Side-chain swaps in a minibinder against Hcp

The target is Hcp from Morganellaceae, the protein whose rings stack to form the tube of the type VI secretion system. Its binding site consists of an exposed β-strand and a neighboring, largely hydrophobic sheet surface.

Target sequence: MANMIYVTIKGESQGLISQGCSTLDSIGNRYQNGFENKIMVLQFNHGLTVAQHVNYQPVNFIKLLDKSSPLLMIAAANREKLELTFDIYRTSSIGSQELFYSILLTGARICDLNVNYPHVINDNNGQPEEVVSVQYANITCRHHMAGTSGYLIWDEMVY

Starting minibinder, 63 residues: DRDEDAENPGASVVLRYPEDEDDPNAIVSLEITLWQGAGDEGVDAFAAARDRFFALAQRRLSN

Here is the predicted structure of the unmutated complex.
């Protein structure tokens, strides 16, 4: 089964930045019903290290250029405090999307924002993509569905 | 140093930790990448690696 990744972004000043991002007007026919106020995440990347203390690397993700892009530019310029929720969905045997795993970043701020415009030559299906890097004060992970025996949710000492 | 790596369609996980756990200069590290459309095995590996990293990190911080 293929898992789908979406992010919800709320800004302290701008409110729900991800509002309307997965709609026809925002990304065309690539949207999925039920995820209209979420941003499709094409790639999620994260690093962590520990020596004497935990070093939190920024979270990096890639998204399509969408309605959030100008708002994220403003958030970056103003160092706006953000809350990002990455949700991973599984497709059930009956075809519904079921929330499986979430990563919550709080006290977050954009530290890098890059847009990649594909060349038009020999790439008619290329779409502009945006690489977003966020620093955060807290990271929390939750396993919503599976056996309770396999996973710990880090809530008090989580890095 | 020891590595625990998992490569699955749509997921990449690299966990590194010291062979000598008493080495005060050694670093425990986790690098993860998850792509849209990752399979269940890849997502499970991703989640398990995070749990493993925190267990290793907790032991190190307790020393």
């Amino acid at each position: 089964m293929a898992n789908m990744i979406y992010v919800t972004i709320k800004g302290e000043s701008q409110g729900l930045i991800s509002q309307g991002c997965s709609t026809l007007d925002s990304i065309g026919n690539r949207y999925q019903n039920g995820f209209e106020n979420k941003i499709m995440v094409l790639q999620f990347n994260h690093g962590l290290t520990v020596a004497q203390h935990v070093n939190y690397q920024p979270v990096n993700f890639i998204k399509l250029l969408d309605k959030s892009s100008p708002l994220l530019m403003i958030a970056a310029a103003n160092r706006e405090k953000l809350e990002l929720t990455f949700d991973i969905y599984r497709t059930s045997s009956i075809g519904s999307q079921e929330l499986f795993y979430s990563i919550l970043l709080t006290g977050a701020r954009i530290c890098d924002l890059n847009v990649n415009y594909p060349h038009v030559i020999n790439d008619n299906n290329g779409q502009p993509e945006e690489v977003v890097s966020v620093q955060y004060a807290n990271i929390t992970c939750r396993h919503h569905m599976a056996g309770t025996s396999g996973y710990l949710i880090w809530d008090e000492m989580v890095y | 140093d020891r590595d625990e790596d998992a490569e699955n369609p749509g997921a990449s996980v690299v966990l590194r930790y010291p062979e000598d756990e008493d080495d005060p200069n050694a670093i425990v590290s986790l690098e993860i990448t998850l792509w849209q459309g990752a399979g269940d095995e890849g997502v499970d590996a991703f989640a398990a690696a995070r749990d493993r990293f925190f267990a290793l990190a907790q032991r190190r911080l307790s020393n």

The binder's third strand pairs with target residues 42 to 50, and a short loop leads into a helix that lies across the sheet. All structures and binding effects described here are predicted by computation, not measured. Each mutant is compared with the parent, meaning the best design so far.

The swap V28I, in the binder's pairing strand, is expected to help. Both residues hydrogen-bond through the backbone to target V50, but only valine packs against it. Elsewhere, binder F54 gains contact with target L48, while binder S29, A57 and L61 lose contacts. These shifts do not clearly explain the benefit. The mutant becomes the parent.

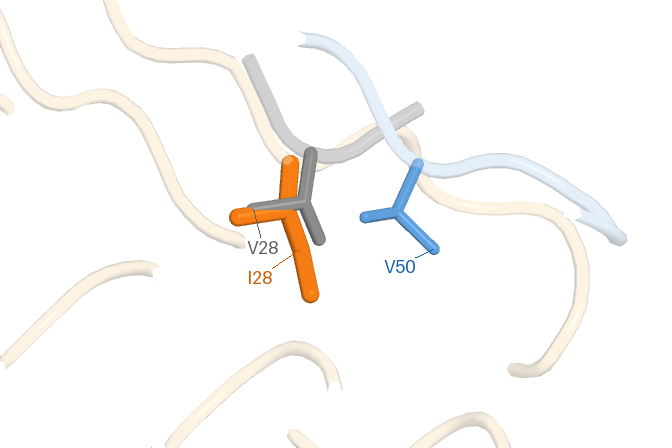
V28I beside target V50, with the old side chain in gray, the new one in orange and the target in blue. Dashes in these pictures mark polar contacts in a single prediction; some don't hold up in repeat predictions, and the text doesn't count them.

The helix mutant D40I/F53V/R60Y is expected to hurt badly. In the parent, D40 forms a salt bridge with target R90 and a hydrogen bond with target N3, F53 covers target L48, T49 and V50, and R60 bonds to the backbone of target A51. The mutant cannot be placed reliably on Hcp. Losing polar anchors and an aromatic ring together is a plausible cause, though no single swap can be blamed.

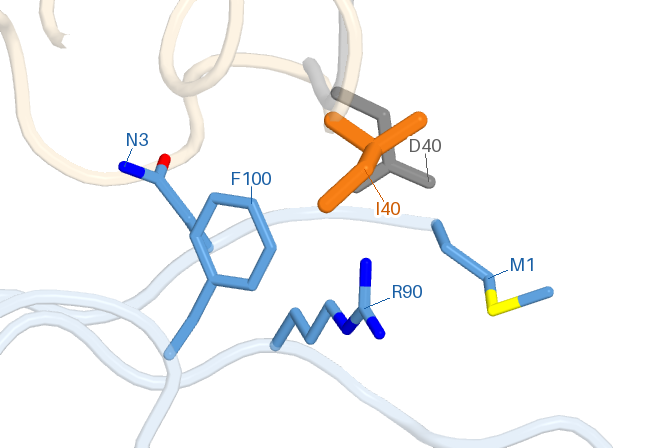
D40I with target M1, N3, R90 and F100.

With I28M, the prediction is again a large setback. The parent's isoleucine shares a backbone hydrogen bond with target V50, whereas the methionine mutant has no dependable binding geometry. Valine and isoleucine are both β-branched and favor extended strands, so the more flexible methionine may support this end of the pairing poorly.

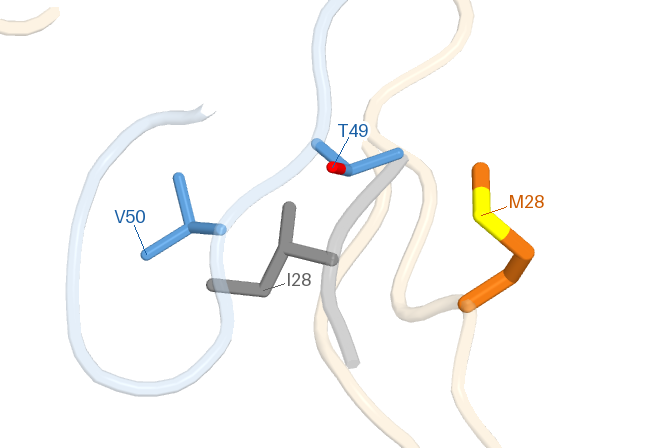
I28M laid onto the parent's pose, with target T49 and V50.

Further along the strand, L30M is expected to hurt. The backbone bond to target L48 survives, and binder S29 gains contact with target T49. However, binder F53 loses its contact with that threonine, and binder F54 loses target L48. Methionine may disturb how the helix settles beside the strand, and leucine stays.

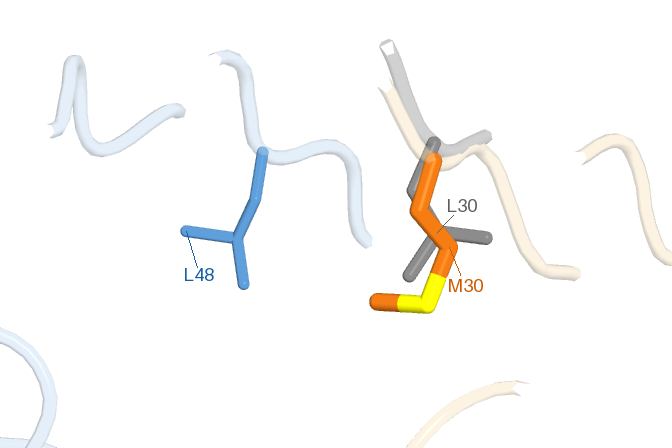
L30M next to target L48.

Combining I28V/W35V/G39S leaves predicted binding about the same. Binder V28 and A57 regain contact with target V50. V35 still rests against target Q43 but lacks tryptophan's hydrogen bond to it, and loop residue 39 only grazes target M1 and N3 as either glycine or serine. The swaps could have offsetting effects, and the combination is not kept.

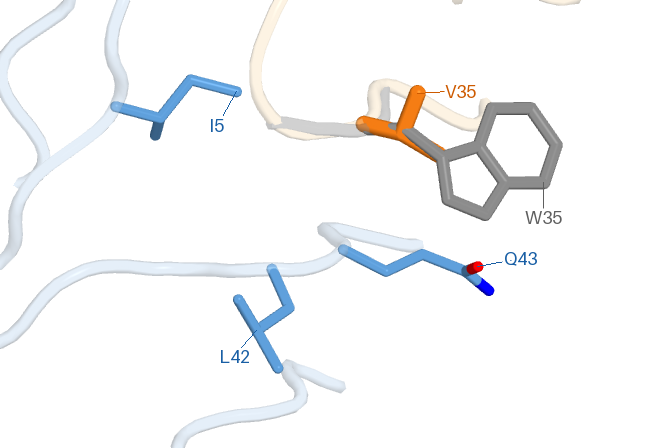
W35V with target I5, L42 and Q43.

In the helix, R50M is expected neither to help nor to hurt. Arginine's hydrogen bond to target H46 gives way to methionine packing against target Y101 and I103, amid other small rearrangements. Nonpolar contact seems to compensate for the polar one, and the parent retains arginine.

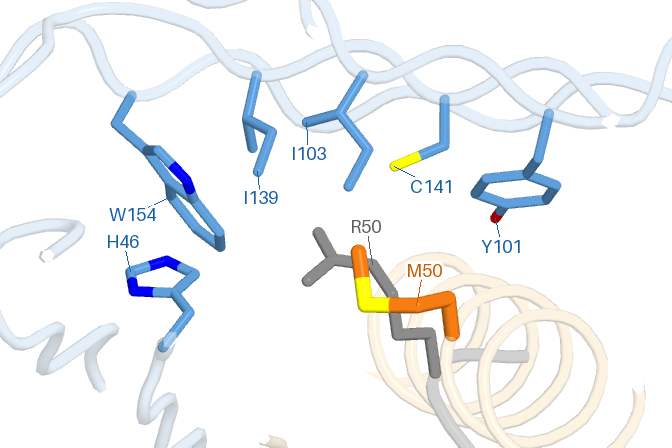
R50M among target H46, Y101, I103, I139, C141 and W154.

The strand swap T33S makes little predicted difference. Serine preserves the hydroxyl group and the hydrogen bond to target N45 while giving up threonine's contact with target Q43. That contact appears dispensable, but the parent is unchanged.

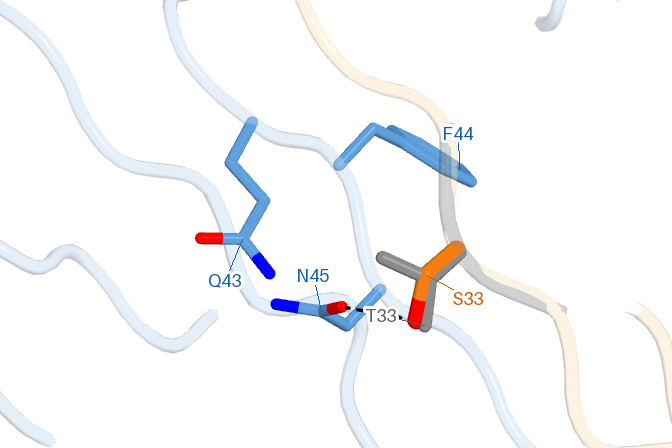
T33S with target Q43, F44 and N45.

Placing proline in the helix with D44P is expected to hurt. Aspartate forms a salt bridge with target R90, whereas proline makes no lasting contact. Binder L34 also shifts from target I5 and I88 toward target F44. The lost charge pair and proline's tendency to distort helices could both contribute.

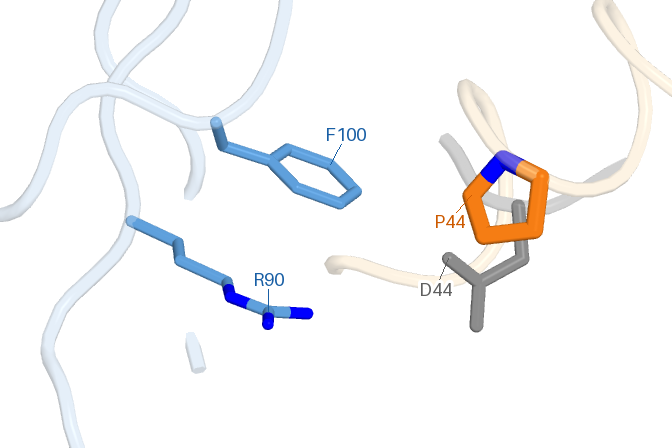
D44P near target R90 and F100.

One position earlier, V43W is expected to hurt severely. Valine fits against target N3 and F100, and tryptophan additionally reaches target I5, I88 and Y101. Yet binder L34 loses its own hold on I5 and I88, and binder D40 no longer lies against target R90. The large ring probably crowds its neighbors, showing how a residue can touch more of the target while making the whole interface worse.

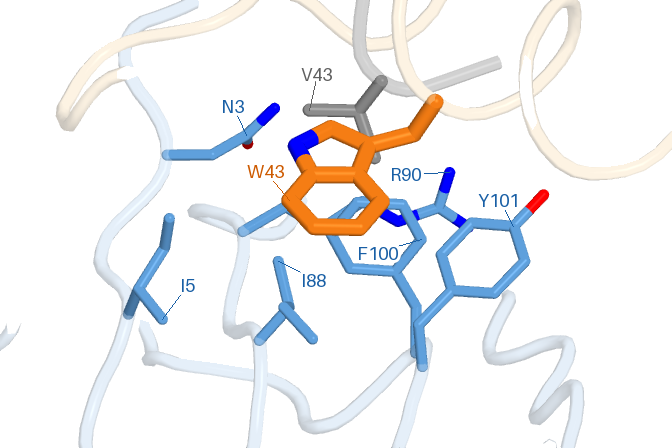
V43W among target N3, I5, I88, R90, F100 and Y101.

On its own, the loop swap G39S is expected to help. Serine, like glycine, only brushes target M1 and N3, so the contacts offer no explanation. One possibility is that serine restricts the flexibility of the link between strand and helix. S39 joins I28 in the parent.

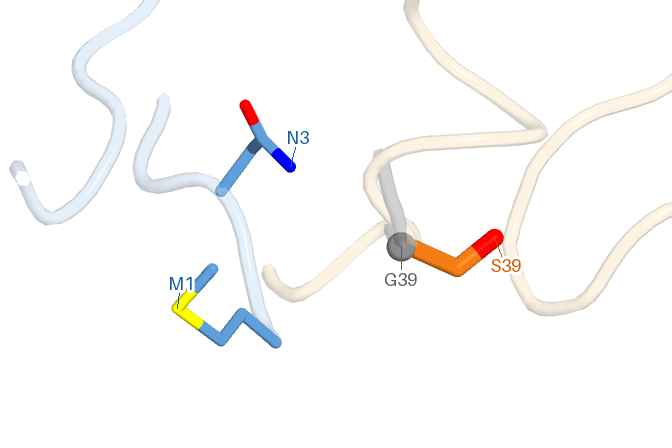
G39S beside target M1 and N3.

For L30D/E31T/A47L, a steep loss of binding is predicted. The parent's L30 pairs with the backbone of target L48, E31 sits at the fringe of target H46 and G47, and A47 nestles against target Y101. No trustworthy arrangement emerges for the mutant complex. A charge near the hydrophobic L48 or extra bulk against Y101 could be responsible, but the swaps are not separated.

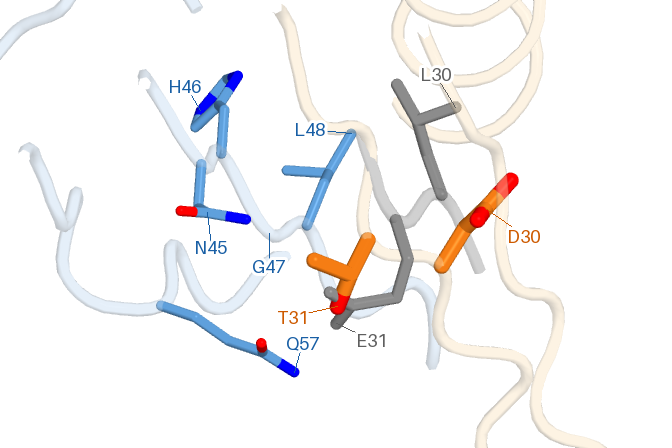
L30D and E31T with target N45, H46, G47, L48 and Q57.

The mutant D3V/N8L/I32D is expected to help. Positions 3 and 8, in the binder's first strand, have no persistent contact with Hcp before or after. D32 keeps isoleucine's backbone pairing with target H46 and adds a bond from its backbone to target N45. Along the helix, R50, D51 and F54 gain contact with target I103, H143 and C141, respectively, although D40 loses a backbone bond to target M1. The helix may be seated better, but the credit belongs to the set, and all three swaps enter the parent.

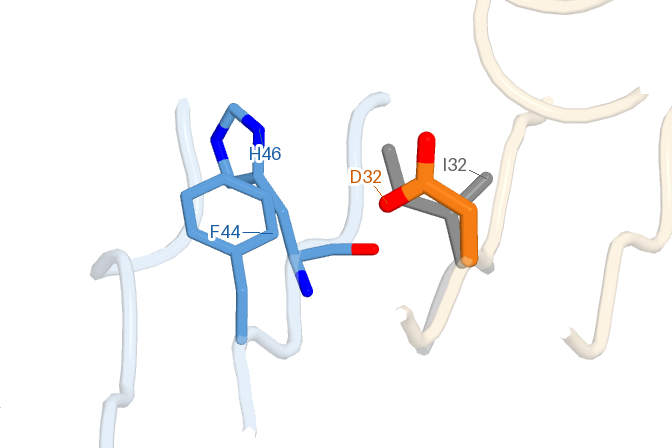
I32D with target F44 and H46.

Reverting with I28V now has essentially no predicted effect. The backbone bond to target V50 persists, while binder S29 and L61 pick up target T49 and H53, respectively. Isoleucine's earlier advantage thus seems to depend on the surrounding sequence. The parent keeps I28.

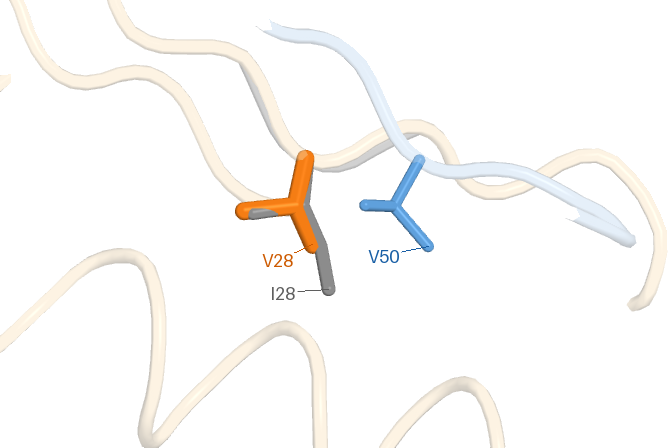
I28V next to target V50.

Together, D32P/R50E/D51N are expected to hurt. P32 still pairs with target H46 but loses the backbone bond to target N45, consistent with proline's lack of an amide hydrogen. E50 retains a hydrogen bond to target H46 and contact with Y101, but not arginine's packing against H46 and I103. N51 gives up aspartate's hold on target H143 and merely skims target L152. Any of these losses in strand or helix may matter.

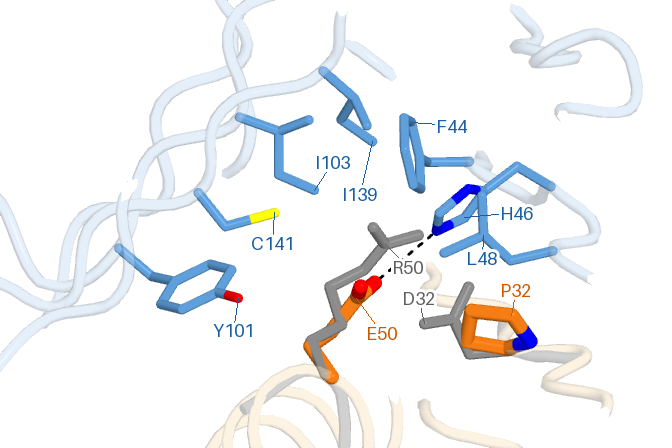
R50E and D32P with target F44, H46, L48, Y101, I103, I139 and C141.

Near the end of the helix, Q58R is predicted to be neutral. Glutamine has no stable partner on Hcp, whereas arginine lies against target Y159 and hydrogen-bonds to it. That tyrosine ends the target chain, where mobility and exposure to water may make a new contact worth little. The swap is not carried forward.

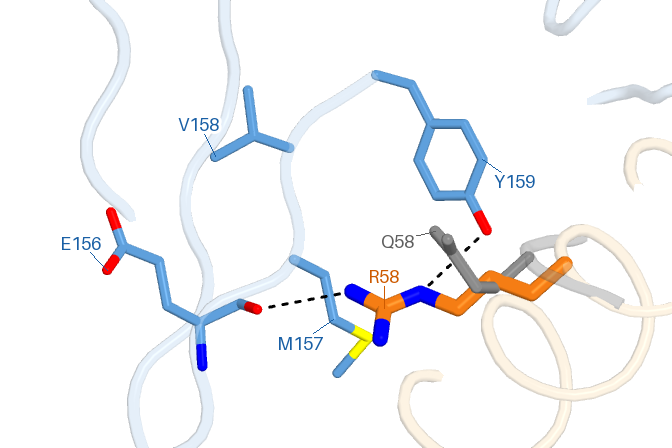
Q58R with target E156, M157, V158 and Y159.

An aromatic swap, R50F, is expected to hurt. Phenylalanine keeps arginine's packing against target H46, Y101 and I103 and adds C141, but cannot hydrogen-bond to H46. Since methionine also lacks that bond and is tolerated in an earlier parent, the rigid ring is the likelier problem. In keeping with this, binder F46 loses contact with target Y101, and binder F54 with target M157.

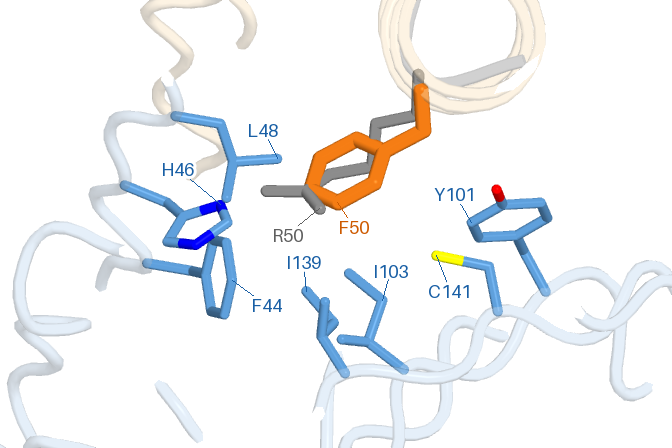
R50F among target F44, H46, L48, Y101, I103, I139 and C141.

Trimming the loop side chain with Q36A leaves expected binding much as it is. Glutamine hydrogen-bonds to the backbone of target I5 and V41 and touches target M4, M40 and L42. Alanine retains only the packing and backbone pairing with L42. This suggests that the main chain does much of the useful work here, and Q36 remains.

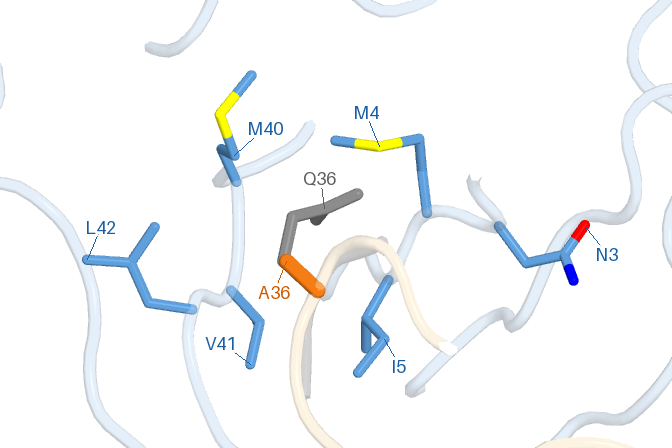
Q36A with target N3, M4, I5, M40, V41 and L42.

The best design overall carries D3V/N8L/V28I/I32D/G39S. It is predicted to bind far better than the starting design, and its interface is modelled with confidence.

Final sequence: DRVEDAELPGASVVLRYPEDEDDPNAIISLEDTLWQGASDEGVDAFAAARDRFFALAQRRLSN

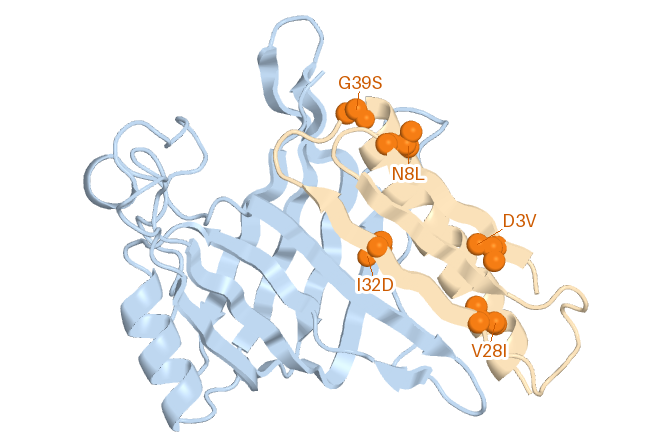
The whole final complex, with Hcp in pale blue, the binder in pale orange and the side chains that differ from the start as orange spheres.

The predictions favor a binder that extends the Hcp sheet, with binder positions 28, 30, 32, 34 and 36 pairing through the backbone with target V50, L48, H46, F44 and L42. They prefer a β-branched residue at binder position 28 and leucine at 30, while binder L34 reaches target I5 and I88. Aspartate is accommodated at 32, though its benefit is seen only alongside V3 and L8, and serine is preferred to glycine at 39. Smaller side chains are tolerated at 33 and 36.

On the binder's helix, the favored pattern places acidic residues at 40 and 44 beside target R90, compact nonpolar residues at 43 and 47, and phenylalanines at 46, 53 and 54 over the hydrophobic sheet. Of these, only 43 and 44 are tested by single swaps, so the rest are inferred from contacts and combined mutants. Position 50 suits a long, flexible side chain such as arginine or methionine. The predictions argue against methionine at 28 or 30, bulky rings at 43 or 50, and proline at 44, and they give no reward for new contacts that push well-placed neighbors off the target.